The target is a DUF4440 domain-containing protein from Pseudomonas, or possibly one domain of it. The site combines the start of the chain and its first helix with a nearby stretch of loop and strands.

Target sequence: MSMQMKARIRELEARLHQREVQLDESILRALLAEGFVEFGASGQVWTKTDVITGLQNEAFVARTIHDFELRELAADIVLATYRCGSSSADGVVSFSLRSSIWRKHLDDWQMVFHQGTKIPSLL

The binder is a nanobody, with this starting sequence: QVQLQESGGGLVQAGGSLRLSCAASGTFLRIEEMGWYRQAPGKEREFVAAIESNGVRDYADSVKGRFTISRDNAKNTVYLQMNSLKPEDTAVYYCAVSILNRKTLRERLYWGQGTQVTVSS

Co-folded model of the target and the binder:
């Protein structure tokens, strides 16, 4: 897995957390693969359409990416893992572990799968 | 953790040469790949060159034949020899290092803080 590939996938993961990207249906449809599924940190299952609709209709949650790591599972298939900090408008901060599967499509990458796992708050 | 220290930047006339270095320090499991990116004002950060632990090298088309990447595994240091420099090479140059966790087979990419290279006409 080339350094360019690693840097690009990190950039794409970060783009999905940006407000302007989350509000742009055409960008989301380009970044999410057909058949995309997310297992949300709260245990709900989201299809591609559910994610696009939800991001456009829900309040923004600012997110930060920590400990971002990559593993090439096969040619053109990459696993990304990280710890995610989430800040609501109330200033409450929560953390989750995240995993994504990216697959190369044409000249760029699409997210095929995303999963969040809630981390209990520290005292 | 991992710390990256770049050096060797500066001001040079077109046609001149510079050698950048980046030393990685800290606790490592395995440095898989070391390389360089650059960012000119108002532009996106772009790939320059990389070298794998096995010695395989990769270069951006814009620098092939002018830049040479090498590494010293004993010092955990990567070098970029930049020859025939052009004003278009003016940028902040960032060291990048990929470290492999052998138990999990996952890689983490680290960035340096950057060193300025300015090529005057």
């Amino acid at each position: 897995m080339s350094m360019q590939m690693k840097a690009r996938i990190r950039e794409l993961e970060a783009r999905l957390h940006q407000r302007e990207v989350q509000l742009d249906e055409s960008i989301l449809r380009a970044l999410l693969a057909e058949g995309f599924v997310e297992f949300g940190a709260s245990g709900q299952v989201w299809t591609k359409t559910d994610v696009i609709t939800g991001l456009q209709n829900e309040a923004f949650v600012a997110r930060t990416i920590h400990d971002f790591e990559l593993r090439e599972l096969a040619a053109d298939i990459v696993l990304a893992t990280y710890r995610c900090g989430s800040s609501s408008a109330d200033g409450v901060v929560s953390f989750s572990l995240r995993s994504s599967i990216w697959r190369k499509h044409l000249d760029d990458w699409q997210m095929v799968f995303h999963q969040g796992t809630k981390i209990p708050s520290l005292l | 953790q991992v710390q990256l220290q770049e050096s060797g930047g500066g001001l040079v006339q077109a046609g001149g040469s510079l050698r950048l270095s980046c030393a990685a320090s800290g606790t490592f499991l395995r440095i898989e790949e070391m390389g360089w990116y650059r960012q000119a004002p108002g532009k996106e950060r772009e790939f320059v060159a990389a070298i794998e632990s096995n010695g395989v090298r990769d270069y951006a088309d814009s620098v092939k034949g002018r830049f040479t990447i090498s590494r010293d595994n004993a010092k955990n240091t990567v070098y970029l020899q930049m020859n025939s420099l052009k004003p278009e090479d003016t940028a902040v140059y960032y060291c990048a290092v990929s470290i492999l966790n052998r138990k999990t087979l996952r890689e983490r990419l680290y960035w340096g803080q950057g060193t300025q290279v300015t090529v005057s006409s």

Residues are numbered sequentially along each chain, not by an antibody scheme. All structures and binding effects described here are computed, not measured. Each mutant is compared with the baseline, the best design up to that point.

What does Ser98Tyr do in the binder's CDR3? Predicted affinity decreases sharply. Serine hydrogen-bonds to the target's Lys6, whereas the tyrosine mutant cannot be placed on the target with confidence. The ring may be too bulky for this spot, though that is hard to judge without a reliable pose. Ser98 stays.

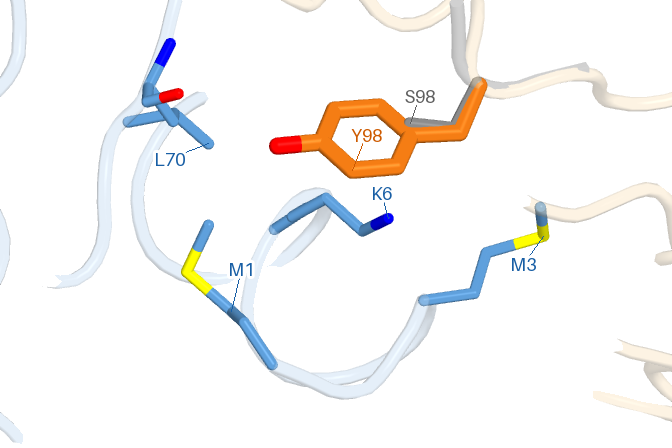
Ser98Tyr laid onto the baseline's pose near the target's Met1, Met3, Lys6 and Leu70, with the old side chain gray, the new one orange and target residues blue. The close-ups each come from a single predicted structure, whose polar contacts are dashed; the description keeps to bonds found in a majority of the models.

How does Ala96Ile, also in CDR3, fare? This mutant is a better predicted binder and becomes the baseline. Both side chains touch the target's Met3, but the larger isoleucine probably fills the space beside that hydrophobic residue more fully. Nearby, the binder's Tyr37 and Leu109 lose contact with Met3, and Leu109 now meets the target's Lys6.

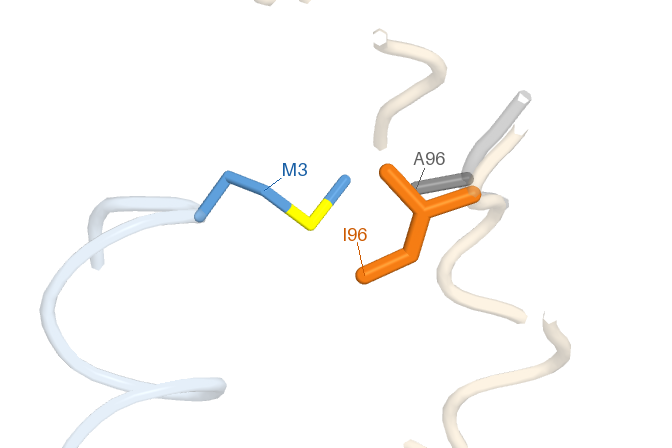
Ala96Ile with the target's Met3.

What follows from Arg106Phe in CDR3? Predicted affinity increases, and the edit is carried forward. Arginine rests against the target's Glu69 and hydrogen-bonds to Thr81. Phenylalanine gives up that bond but lies across Glu69, Leu70, Arg71, Leu79 and Thr81. Even charged side chains have nonpolar stems, so this strand surface plausibly makes a good bed for a flat ring.

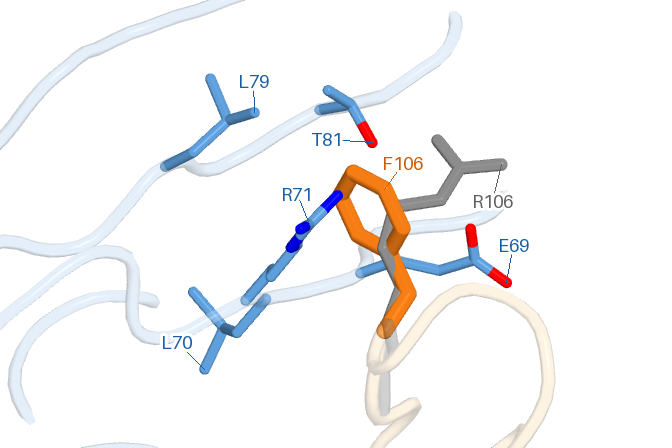
Arg106Phe with the target's Glu69, Leu70, Arg71, Leu79 and Thr81.

And Glu107Ser, at the next CDR3 position? The predicted effect is positive, so Ser107 joins the baseline. Serine loses glutamate's salt bridge to the target's Lys6, yet still touches that lysine and keeps the backbone-to-backbone hydrogen bond with Leu70. The binder's Glu32 also replaces Glu33 as a salt-bridge partner of Lys6. Perhaps a small side chain fits more easily here while another acid balances the charge.

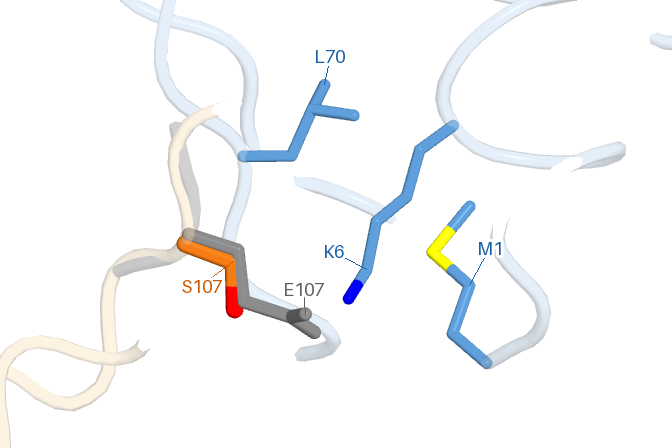
Glu107Ser with the target's Met1, Lys6 and Leu70.

What happens with Asp58Asn in CDR2? The mutant is predicted to bind worse and is set aside. Aspartate hydrogen-bonds to the target's Gln4, while asparagine finds no lasting contact. The two are similar in shape, which suggests that the charged carboxylate is the better hydrogen-bond acceptor here. A backbone hydrogen bond from the binder's Thr104 to the target's Arg71 also disappears.

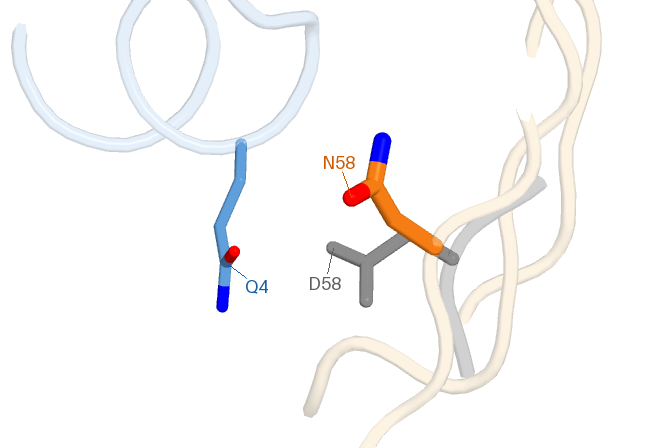
Asp58Asn with the target's Gln4.

How does the design respond to Leu105Gly in CDR3? Predicted affinity is about the same, and the baseline keeps its leucine. Leucine leans on the target's Arg71, whereas glycine only grazes Leu70 and Arg71. The leucine's contact apparently contributes little.

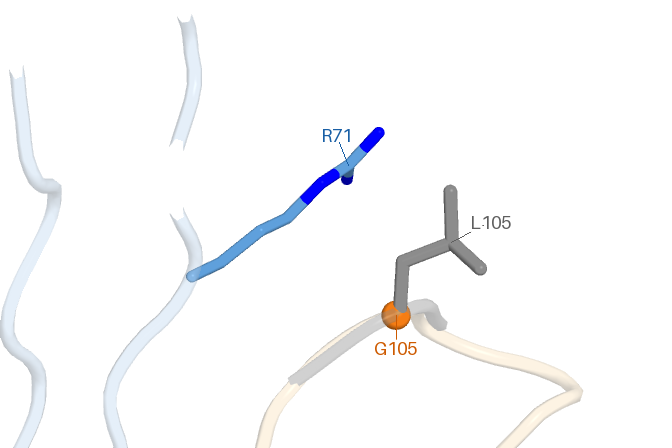
Leu105Gly with the target's Arg71.

What comes of Ser98Asp in CDR3? The predicted effect is neutral, so the edit is not adopted. In place of serine's hydrogen bond, aspartate forms a salt bridge with the target's Lys6 and touches both Lys6 and Met3. However, the binder's Glu32 loses its own bridge to Lys6, so one ion pair may simply replace another.

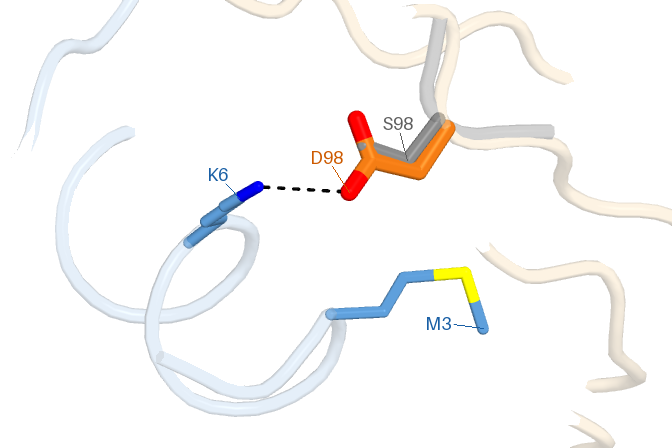
Ser98Asp with the target's Met3 and Lys6.

What about Arg30Ile in CDR1? Predicted affinity is essentially unchanged, and Arg30 remains. Neither side chain makes a persistent contact with the target, which probably explains why trading a charge for a hydrophobic group matters so little.

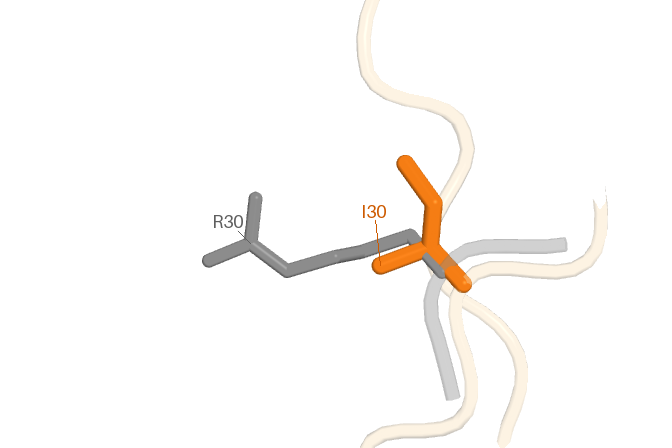
Arg30Ile, with no target residue close enough to be drawn.

What does Phe106Arg do in CDR3, now that position 107 is serine? It gives a poorer predicted binder, so phenylalanine stays. Arginine makes a salt bridge with the target's Glu69 and a hydrogen bond to Thr81, but the ring's contacts with Leu70, Arg71 and Leu79 are gone. Elsewhere, the binder's Thr104 loses its bond to Arg71, and its Glu33 picks up the target's Ser2. In both backgrounds, broad surface contact seems to be worth more than arginine's polar bonds.

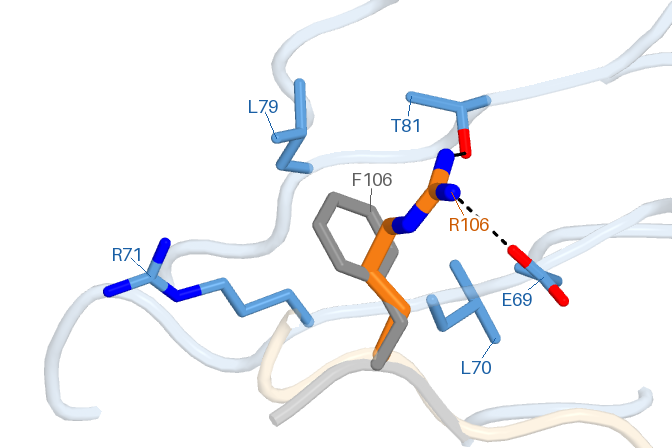
Phe106Arg with the target's Glu69, Leu70, Arg71, Leu79 and Thr81.

How does Ser107Arg in CDR3 compare? Predicted affinity is far lower, and serine is retained. The backbone bond to the target's Leu70 and the contact with Lys6 survive, but arginine brings a positive charge close to that lysine. Repulsion is a likely cause. Since serine also outperforms glutamate, side-chain length may count as well.

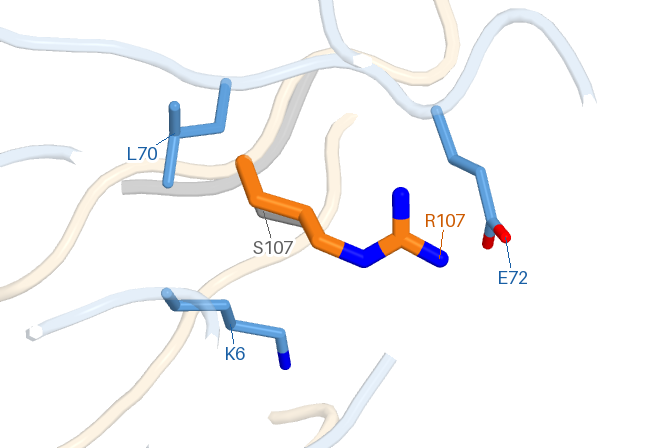
Ser107Arg with the target's Lys6, Leu70 and Glu72.

What is the effect of Thr104Ser in CDR3? Predicted affinity decreases, and the mutant is dropped. Threonine makes a backbone hydrogen bond to the target's Arg71, which serine merely brushes. Threonine's extra methyl group may help hold the loop in a suitable shape.

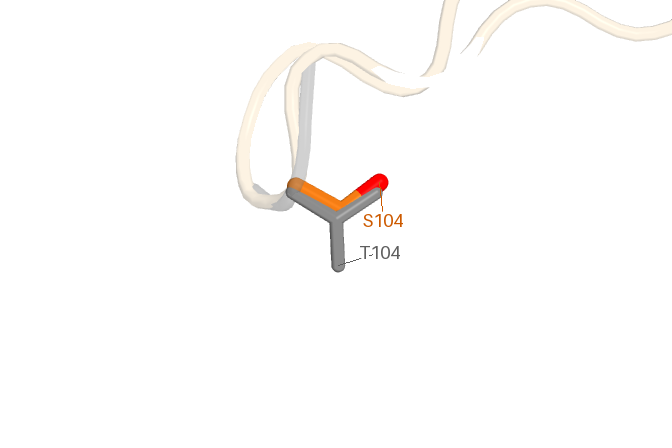
Thr104Ser, with no target residue close enough to be drawn.

And Thr104Val at the same position? This mutant is predicted to bind much worse, so threonine stays. Valine preserves the backbone bond to the target's Arg71, although the binder's Leu105 loses touch with that residue. These contacts do not explain so large a drop, especially as Leu105Gly is tolerated. Serine lacks threonine's branching and valine lacks its hydroxyl, so the loop may need both.

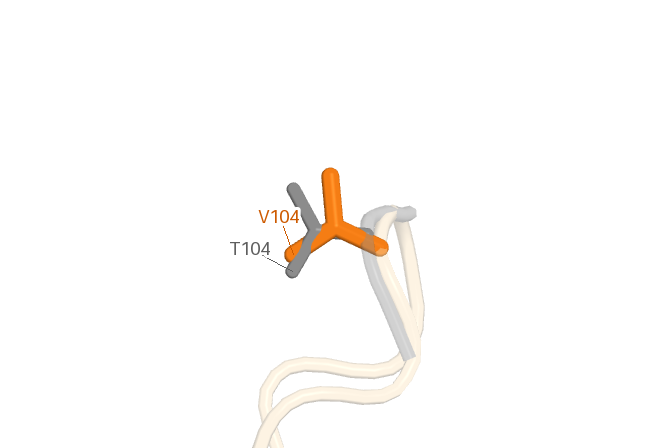
Thr104Val, with no target residue close enough to be drawn.

Where does Arg108His in CDR3 lead? The predicted effect is negative, and the baseline holds. Arginine forms salt bridges with the target's Asp67 and Glu69. Histidine still touches both and adds a hydrogen bond to the backbone of Phe68, but neither bridge remains. Being shorter and mostly uncharged, it probably suits this acidic pair less well.

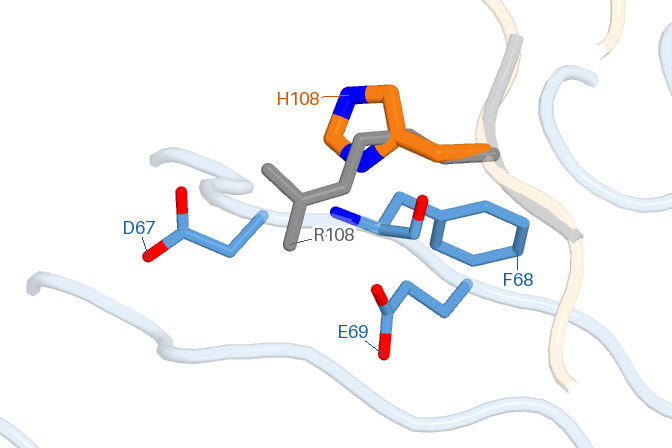
Arg108His with the target's Asp67, Phe68 and Glu69.

What results from Glu33Arg in CDR1? The mutant is a far poorer predicted binder and is not kept. Glutamate sits against the target's Met3 and hydrogen-bonds to its backbone. With arginine, the nanobody takes a different pose, in which the new side chain touches Ala14, forms a salt bridge with Glu11 and approaches the like-charged Arg10. A positive charge may be unwelcome in the original pose, near the target's Lys6.

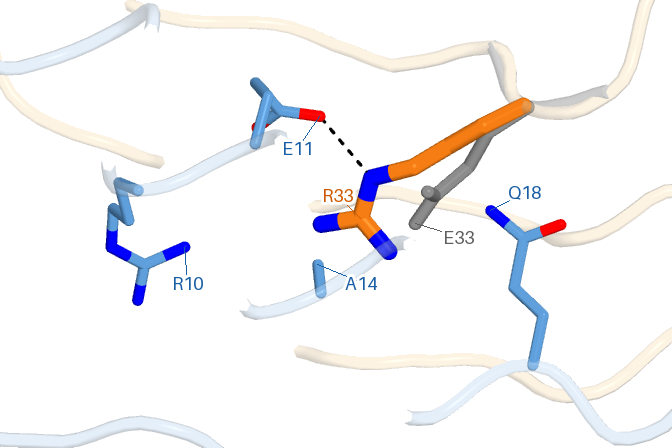
Glu33Arg, with the old binder laid onto the new pose, near the target's Arg10, Glu11, Ala14 and Gln18.

How does Gly35Ala in CDR1 turn out? Predicted affinity is lower, so glycine remains. Glycine hardly reaches the target's Met3, while alanine contacts it directly. The binder's Leu109 also regains Met3, and its Glu33 meets the target's Ser2. The added contacts do not account for the loss, though the methyl group might crowd a space already occupied by Met3 and the binder's Ile96.

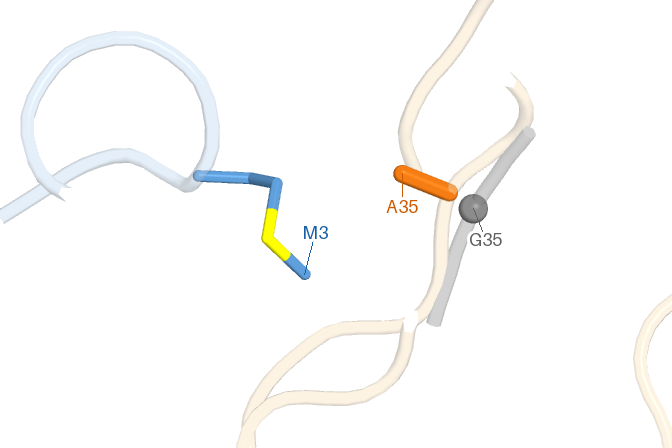
Gly35Ala with the target's Met3.

The best design overall carries Ala96Ile, Arg106Phe and Glu107Ser. It is predicted to bind far better than the starting nanobody, with moderate confidence in the modelled interface.

Final sequence: QVQLQESGGGLVQAGGSLRLSCAASGTFLRIEEMGWYRQAPGKEREFVAAIESNGVRDYADSVKGRFTISRDNAKNTVYLQMNSLKPEDTAVYYCIVSILNRKTLFSRLYWGQGTQVTVSS

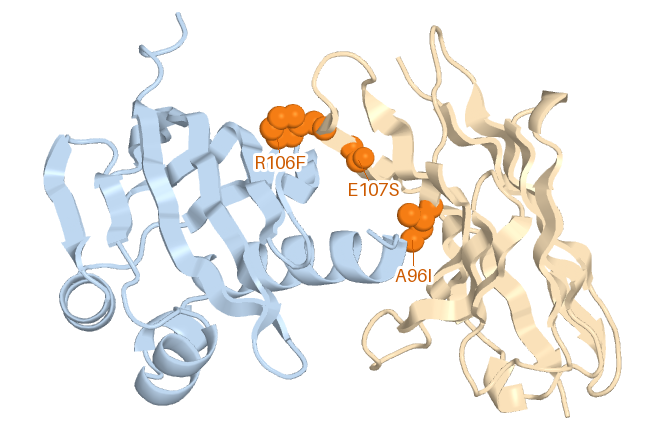
The final complex, with the target pale blue, the binder pale orange and the side chains that differ from the start as orange spheres.

What does this target want from a binder? Along its strands, the predictions favor an aromatic ring at binder position 106, spread over the target's Glu69 to Arg71, Leu79 and Thr81. They favor a small, uncharged residue at 107, whose backbone pairs with the target's Leu70, along with arginine at 108 facing Asp67 and Glu69, and threonine at 104 by Arg71.

At the helix, they favor isoleucine at 96 against the target's Met3, glycine at 35, glutamate at 33 for the Met3 backbone, and aspartate at 58 for Gln4. Position 98, beside the target's Lys6, accepts serine or aspartate, while positions 30 and 105 tolerate the edits tried. The predictions argue against arginine at 33 or 107, a bulky ring at 98, and even conservative replacements at 35, 58 and 104. They also caution against assuming that one more salt bridge makes a better design.